A methionine lying just ahead of a Pro-Gly-Pro stretch was the landmark of this site, a surface made mostly of loops on a CBS domain-containing protein from Actinomycetes. The binder was a nanobody. All structures here were computed models of the two proteins together, and all binding outcomes were predicted from them, not measured.

Target sequence: MTTCPGRSTGSPATSPLRAPPPTPPTIGRRLRHDVATVGPQEPIARARARMASSGYRVALVITADDVLLGRLRADIFDGDPDSAAAAVDLDRPVAEVMEPGPSTLRPHETTATVRARLQDRGLTYALVTDPDGRLLGTVHRGDL

Starting nanobody: EVQLVESGGGLVQAGGSLRLSCVASGITISSGALAWYRQPPGNERDWVATIVRSSTYYADSVKGRFTVSRDNAKNTLYLQMNSLEPEDTATYYCWDFPNKIWGQGTLVTVSS

Predicted complex (target, then binder):
Amino acid sequence: MTTCPGRSTGSPATSPLRAPPPTPPTIGRRLRHDVATVGPQEPIARARARMASSGYRVALVITADDVLLGRLRADIFDGDPDSAAAAVDLDRPVAEVMEPGPSTLRPHETTATVRARLQDRGLTYALVTDPDGRLLGTVHRGDL
Amino acid sequence: EVQLVESGGGLVQAGGSLRLSCVASGITISSGALAWYRQPPGNERDWVATIVRSSTYYADSVKGRFTVSRDNAKNTLYLQMNSLEPEDTATYYCWDFPNKIWGQGTLVTVSS
Repeated sequence: MTTCPGRSTGSPATSPLRAPPPTPPTIGRRLRHDVATVGPQEPIARARARMASSGYRVALVITADDVLLGRLRADIFDGDPDSAAAAVDLDRPVAEVMEPGPSTLRPHETTATVRARLQDRGLTYALVTDPDGRLLGTVHRGDL
Repeated sequence: EVQLVESGGGLVQAGGSLRLSCVASGITISSGALAWYRQPPGNERDWVATIVRSSTYYADSVKGRFTVSRDNAKNTLYLQMNSLEPEDTATYYCWDFPNKIWGQGTLVTVSS
């Protein structure tokens, strides 16, 4: 066993100085904050504009107090534009068309665990919330 | 186990009022986000209203006519529906965002 000498005064005996093991890195330190957000009563047109500006194909639906309610995917705009059945009424509130209650992670989960989970499920990102359901950000597989 | 049970639906004439209840068991509703949705006959489920803490949000079609509230002591979500129209005819469901569960639904029929 290799012992690390401690800082002891006047003693020939050395005690190993051991730093505590490092805390495993957590996803709470790897959050992005640039995914588009919208309020639940804002029109779908606003969400589309914010997705376009952000470069993400999702918008997160949050309350004024940042409580996460849902997720809107740009897939709703991918229908045939020449079909009346594909036409989305852009004046409707986003809460009417969003995916309600998307799955979330907590910020204290380790990066190793979350990376493995995202890879196993074929996902590129996850949503991270606090205990009150407030959105803290997103964590992306490429950042883990 | 977590359950949501809706009640208070029925037949009512246009212009009338109903109060729906959604009783939760196995969870405490005071800290979570909850919603009412409705499914008109032959149509997809539509959002009606959401309550988060003290904040409420409404679909445009019901704003000013419907009020969502909760009674934390009774662990119950309410939907007060006034000035009902035939277009409000639907099965009404409550939804719990954290646990991702639906209630069984309660039918509201508004006749002209």

Residues were numbered sequentially along each chain, not by an antibody scheme. The starting nanobody could not be placed on the target with confidence.

With Y58F/K100D, predicted affinity for the target decreased relative to the starting design. The variant removed a hydroxyl from CDR2 and reversed a positive charge in CDR3. Neither design had a reliable placement, so no contact could explain the difference, and the start was kept.

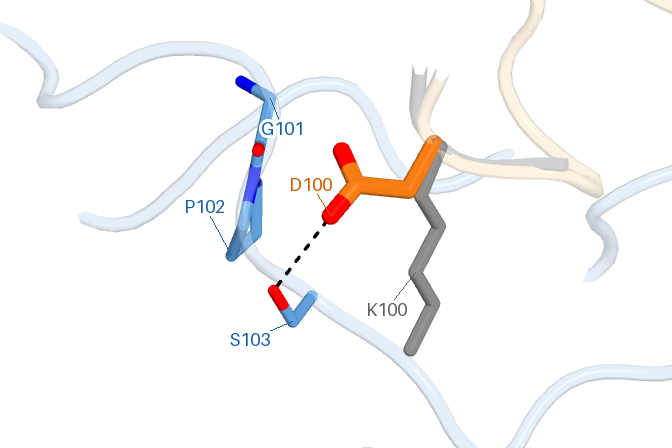
K100D near target Gly101, Pro102 and Ser103, with the old binder laid onto the new pose, the old side chain gray, the new one orange and target residues blue. These views use one predicted model apiece and draw its polar contacts as dashes; a bond that most other predictions lack is treated as absent in the text.

Carrying R53E/F97Y/P98Q, the binder was greatly improved in predicted binding over the start, and it became the best design so far. It now had a defined position. In CDR2, Glu53 formed a salt bridge with target Arg134, although it also lay near the like-charged Asp65. In CDR3, Tyr97 rested against target Leu69, Met98 and Pro100, a nonpolar patch suited to an aromatic ring, while Gln98 grazed target Val67, Asp132 and Gly133. No single mutation could be given the credit.

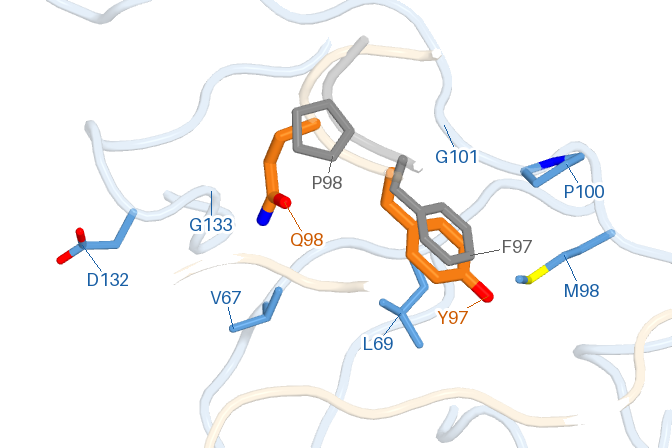
F97Y/P98Q among target Val67, Leu69, Met98, Pro100, Asp132 and Gly133.

L34N/E53D/Y97F was modelled as probably a far worse binder than the best design so far. Asp53 kept the salt bridge, Phe97 covered the same patch, and binder position 34 made no steady contact before or after. Elsewhere, binder Lys100 lost a hydrogen bond to target Ser103. These small changes did not readily explain so large a drop; a polar residue replacing Leu34 may have disturbed the nanobody's own packing.

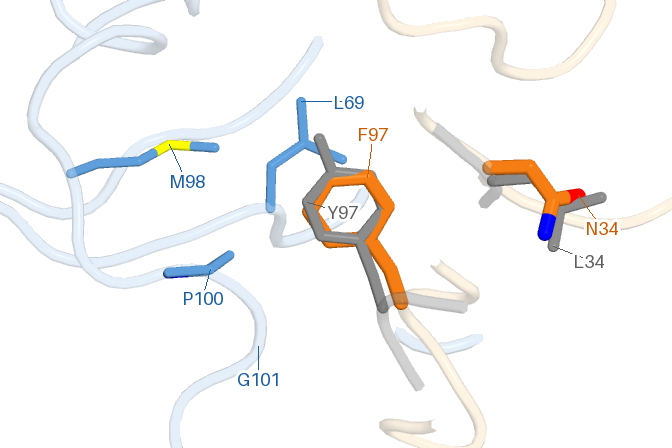
Y97F/L34N, shown with target Leu69, Met98, Pro100 and Gly101.

Applied to the same parent, T50I/A59N was predicted to be highly detrimental to binding. In CDR2, Thr50 had leaned on target Leu69, and Ala59 on the helical target residue Glu96. Both replacements were larger, and the variant had no dependable placement, which suggested crowding at one or both spots.

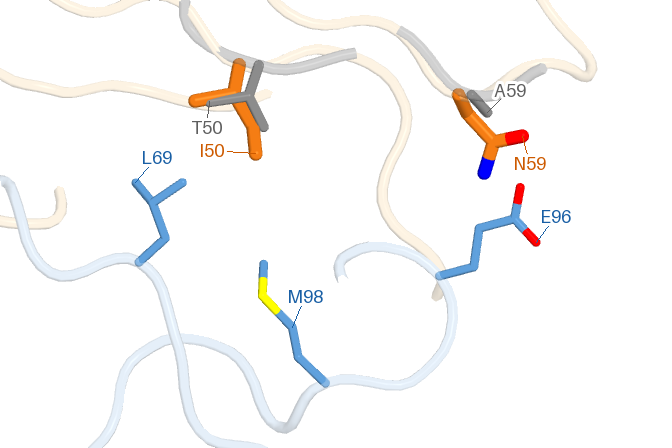
T50I/A59N beside target Leu69, Glu96 and Met98.

Following Y58R/A59G, computed affinity fell sharply against the best design so far. Binder Arg58 only brushed target Gln41, as the tyrosine had. Gly59, lacking alanine's methyl group, gave up most of the contact with target Glu96, and the hydrogen bond to target Ser103 disappeared. Lost packing and a looser backbone were plausible causes, though the added charge may also have mattered.

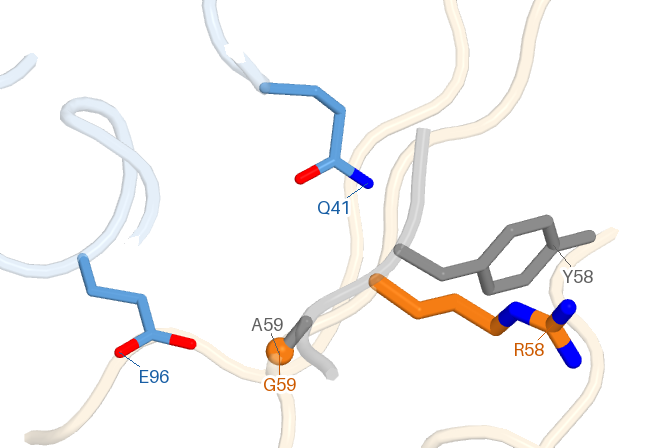
Y58R/A59G next to target Gln41 and Glu96.

With Y57P/Y58S/K100Y, the binder was severely impaired in predicted binding relative to its parent. Binder Tyr57 had lain across target Pro40, Gln41 and Thr63, with Tyr58 just reaching Gln41, while Lys100 had touched target Gly101 and bonded to Ser103. No convincing complex remained. Proline removed a broad ring and restricted the backbone, but its effect could not be separated from the others.

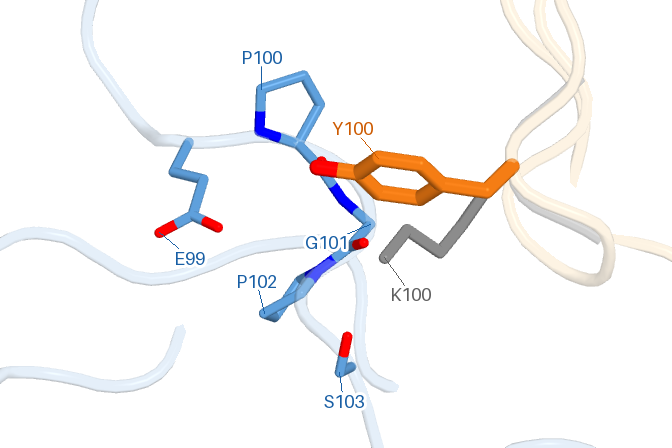
K100Y against target Glu99 through Ser103, with the variant laid onto the earlier design's pose.

The prediction for A59K/Y97I was a much weaker binder than the best design so far. A long, charged lysine replaced the alanine against target Glu96, and a branched isoleucine replaced the ring on target Leu69, Met98 and Pro100. The nanobody lost its defined position. Any attraction between lysine and glutamate apparently failed to offset a poorer fit at one or both sites.

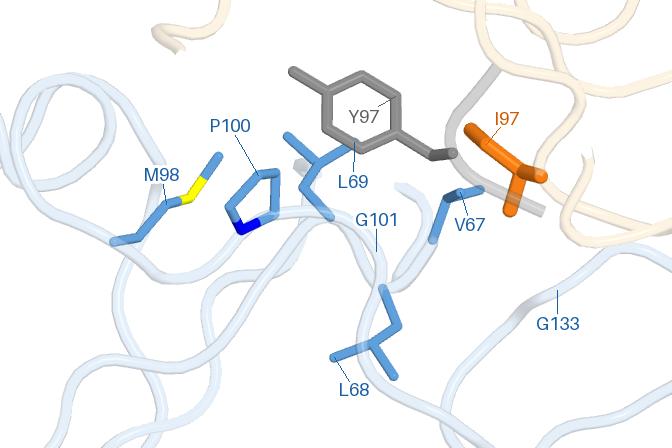
Y97I facing target Val67, Leu68, Leu69, Met98 and Pro100.

Y57T/K100Y was expected to be very harmful to the parent's binding. Threonine offered much less surface than tyrosine to target Pro40, Gln41 and Thr63, and a bulky ring replaced the flexible lysine beside target Gly101. Again no reliable placement emerged. Positions 57 and 100 had now changed together twice, leaving their shares unresolved.

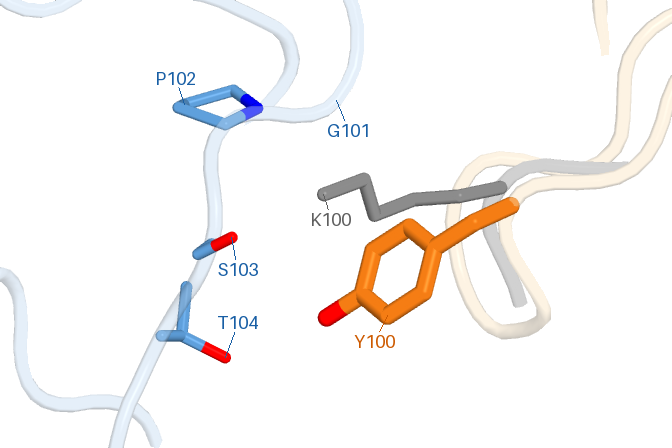
K100Y near target Gly101 through Thr104, with the variant laid onto the earlier design's pose.

After K100Q alone, predicted affinity dropped far below that of the best design so far. The binder's lysine had lain along target Gly101 and hydrogen-bonded to Ser103; with glutamine, the complex could no longer be modelled confidently. This isolated position 100 as sensitive. Since glutamine can also donate hydrogen bonds, that ability alone seemed insufficient here, a point taken up after the pair below.

Correction of order aside, the pair Y97F/Q98K was tried just before that single mutation, and it left the binder greatly impaired in modelled binding relative to the same parent, as did V52F/E53Q before it. In V52F/E53Q, a large ring replaced the valine that had fitted against target Thr63 and Val67, and glutamine removed the charge paired with target Arg134. That variant had no trustworthy placement, plausibly because position 52 lacked room.

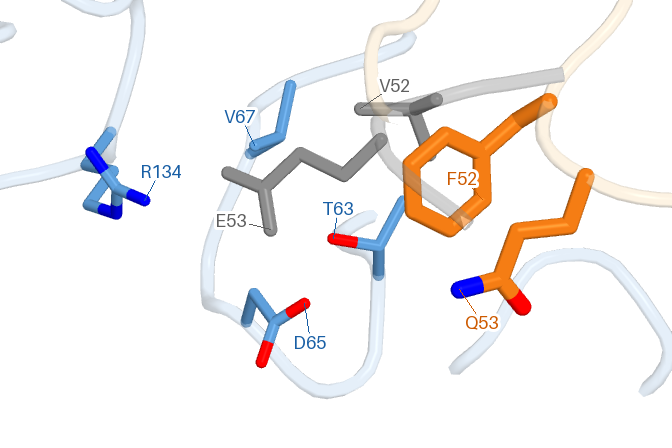
V52F/E53Q near target Thr63, Asp65, Val67 and Arg134.

In Y97F/Q98K, binder Phe97 still covered target Leu69, Met98 and Pro100, and Lys98 gained a hydrogen bond to the backbone of target Pro131, where glutamine had only skimmed the surface. The bond to target Ser103 was lost. The contacts did not settle whether the missing hydroxyl or the added charge caused the large predicted loss, but a new hydrogen bond clearly did not guarantee a gain.

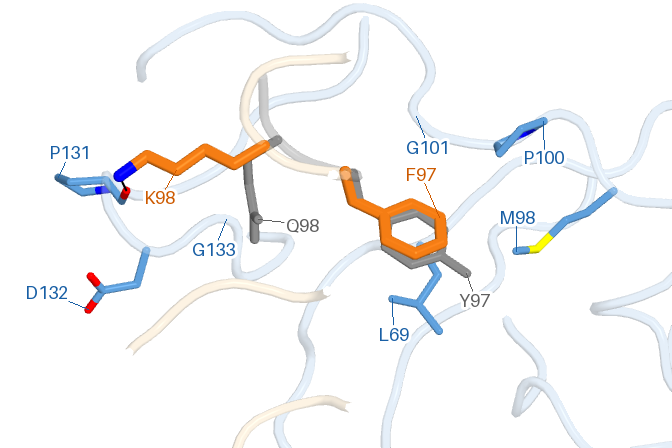
Y97F/Q98K with target Leu69, Met98, Pro100, Pro131, Asp132 and Gly133.

K100Q, with its steep predicted loss, therefore made a cleaner case than either pair, because only one side chain had changed. None of these three variants was carried forward.

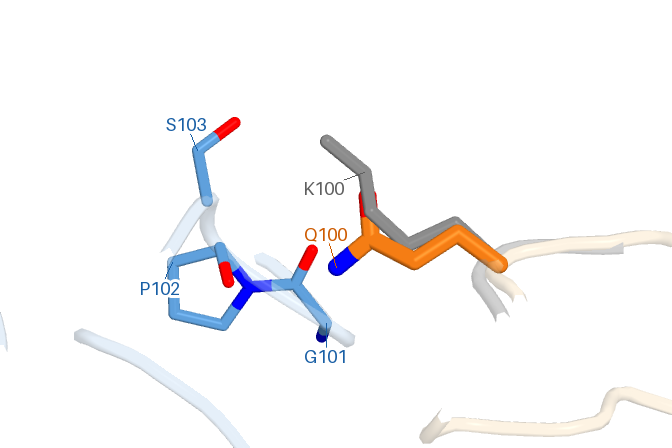
K100Q beside target Gly101, Pro102 and Ser103, with the variant laid onto the earlier design's pose.

Applied to the best design so far, S31G/E53R/K100N was predicted to be about neutral for binding and was not adopted. Binder position 31 had no steady contact either way. Arg53 traded the salt bridge for a like-charge approach to target Arg134, while Asn100 hydrogen-bonded to the backbone of target Gly101. Neither Glu53 nor Lys100 was thus indispensable. The shorter amide may have suited this loop better than glutamine, although gains and losses could have cancelled.

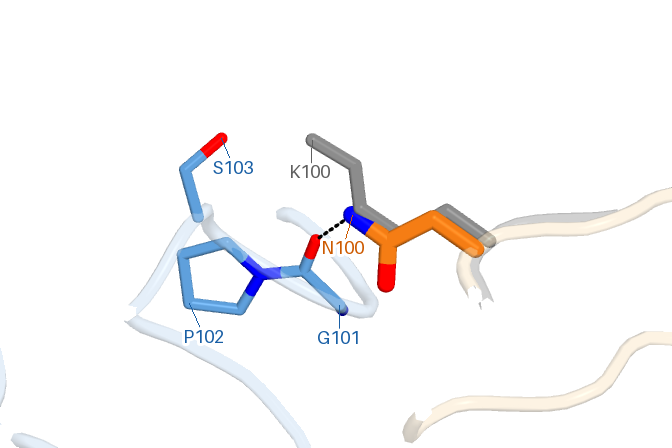
K100N alongside target Gly101, Pro102 and Ser103.

Following V52A/S55E, predicted affinity increased, and this variant became the best design so far. Binder Ala52 kept the contact with target Thr63 but let go of Val67. Glu55 reached target Ala64, whereas serine had made no lasting contact. A smaller residue at 52 may have eased the fit of CDR2, or the added packing may have helped. The bond to target Ser103 vanished here too, so its loss alone was a poor explanation for the earlier declines.

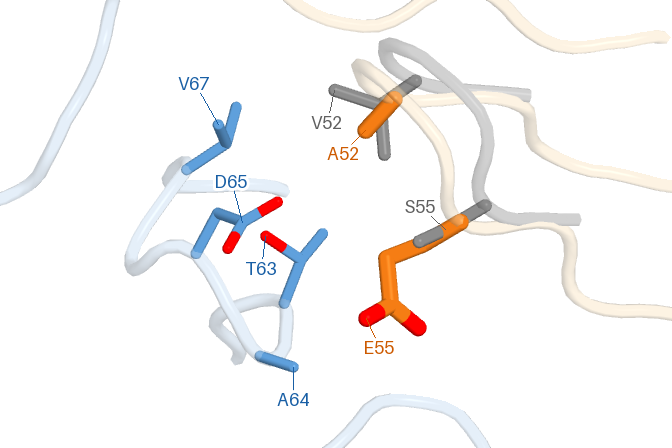
V52A/S55E by target Thr63, Ala64, Asp65 and Val67.

Carrying G32K as well, the binder was improved in computed binding, and the mutation was kept. Gly32 in CDR1 had lightly touched target Val67 and Asp132, but the lysine made no steady contact, and binder Thr50 came away from target Leu69. The contacts did not explain the gain. Longer-range attraction to Asp132 or a less flexible CDR1 was possible.

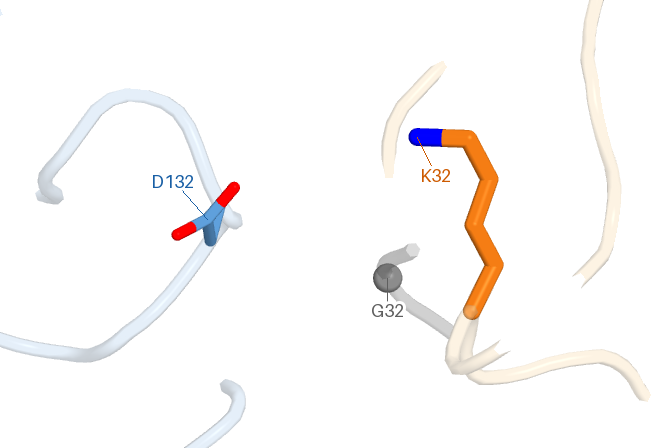
G32K, shown with target Asp132.

A59S/Y97R/Q98N was modelled as probably a far worse binder than this new best design. Binder Ala59 had sat against target Glu96, Tyr97 against Leu69 and Met98, and Gln98 at the edge of the target's Pro131 to Gly133 loop. The variant had no secure position. Putting a charged arginine on a nonpolar patch was a likely cost, though not an isolated one.

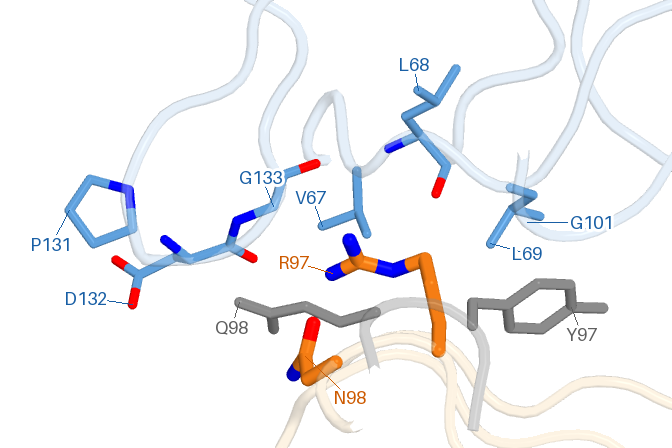
Y97R/Q98N near target Val67, Leu69 and Pro131 through Gly133, with the variant laid onto the earlier design's pose.

On the same parent, S54T/Y57D/Q98E was predicted to be strongly detrimental. Binder Ser54 had only brushed target Asp65, but Tyr57 had covered target Pro40 and Gln41. The variant removed that ring and added two negative charges, one near target Asp132, and it could not be placed reliably. Lost packing and repulsion may both have contributed.

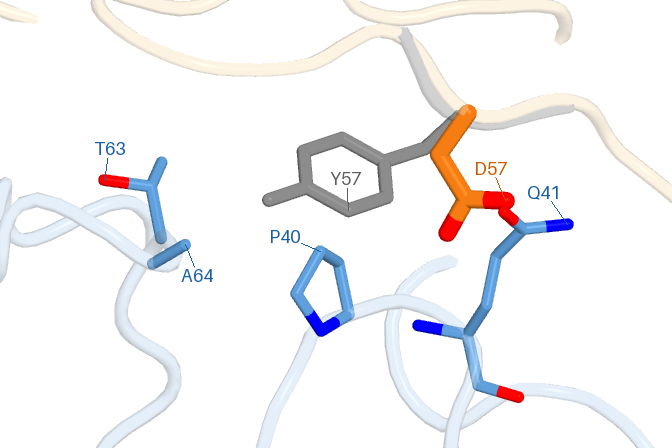
Y57D near target Pro40, Gln41, Thr63 and Ala64, with the variant laid onto the earlier design's pose.

After A52V/E53R/E55S, predicted affinity was roughly maintained, and the best design so far stayed in place. Binder Val52 regained target Val67, Arg53 lost the salt bridge, and Ser55 left target Ala64. Contacts returned between binder Thr50, Tyr57 and Lys100 and target Leu69, Thr63 and Ser103, respectively. Meanwhile binder Ala59 and Asp60 lost their packing and hydrogen bond to target Glu96, and Lys100 left target Pro102. The interface seemed to exchange one set of contacts for a comparable one.

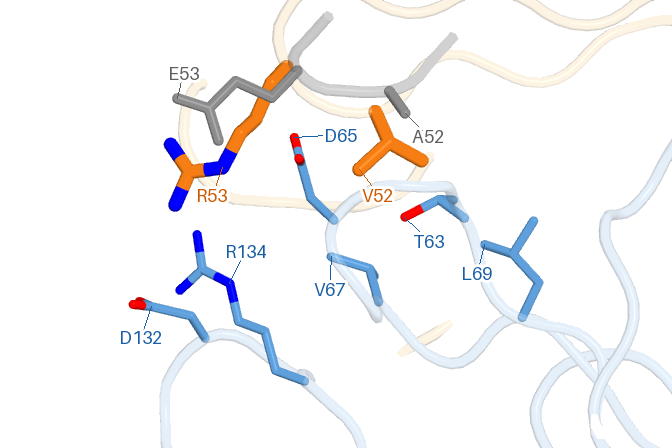
E53R/A52V among target Thr63, Asp65, Val67 and Arg134.

With E53R/Y97F/Q98P, the binder was impaired in predicted binding relative to the best design so far. Arg53 paired with target Asp65 but lay near Arg134, Phe97 stayed on target Leu69 and Met98, and Pro98 settled against target Asp132 and Gly133. These contacts gave no clear cause. Arg53 had twice appeared in neutral variants, which pointed tentatively to the CDR3 mutations.

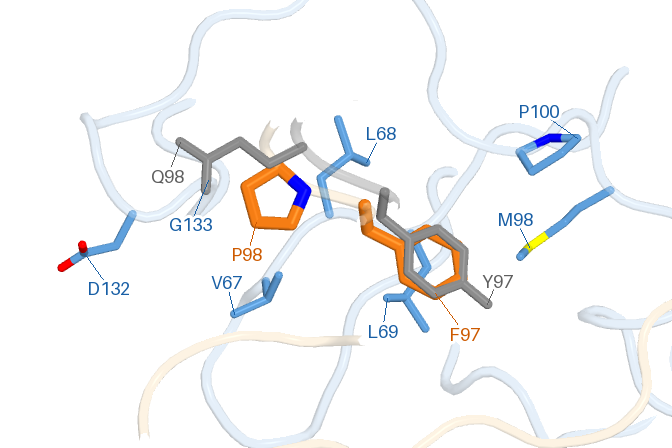
Y97F/Q98P facing target Leu69, Met98, Pro100, Asp132 and Gly133.

The best design overall carried G32K/V52A/R53E/S55E/F97Y/P98Q. It had a confidently modelled interface and was predicted to bind far better than the start.

Final sequence: EVQLVESGGGLVQAGGSLRLSCVASGITISSKALAWYRQPPGNERDWVATIAESETYYADSVKGRFTVSRDNAKNTLYLQMNSLEPEDTATYYCWDYQNKIWGQGTLVTVSS

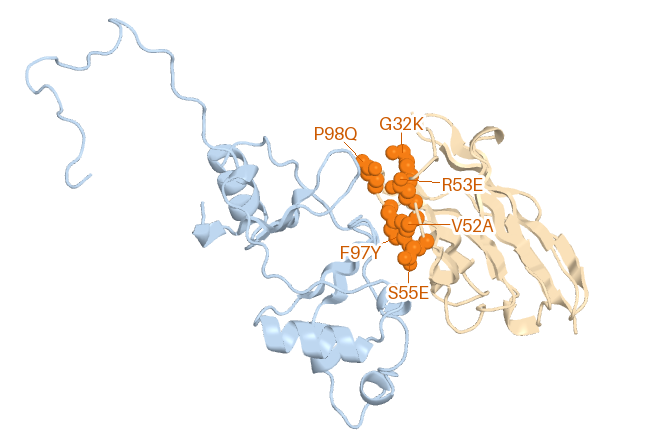
The whole final complex, with the target pale blue, the binder pale orange and the side chains that differ from the start as orange spheres.

The predictions favored aromatic residues across this site: binder Tyr97 on target Leu69 and Met98, and Tyr57 on target Pro40 and Gln41. Every variant that replaced either tyrosine fared worse, even with phenylalanine at 97, although always alongside other mutations. Binder Tyr37 and Trp95 on target Pro100, Trp47 on target Ala95 and Glu96, and Asp60 on target Pro93 also carried the interface but were never varied. Backbone hydrogen bonds joined binder positions 58 and 60 to target Gln41 and Glu96.

Around these anchors, the predictions favored small side chains, with alanine at binder position 59 and alanine or valine at 52. They also favored lysine at 32, glutamine at 98, and Glu55 together with Ala52. Glu53 complemented target Arg134, though arginine was tolerated in some combinations. Position 100 suited lysine along the target's Gly101 and Pro102, or possibly asparagine. The changes to avoid were glutamine at 100 and, on the weaker evidence of combined mutations, tyrosine there, extra bulk at 50, 52 or 59, and loss of the rings at 57 and 97.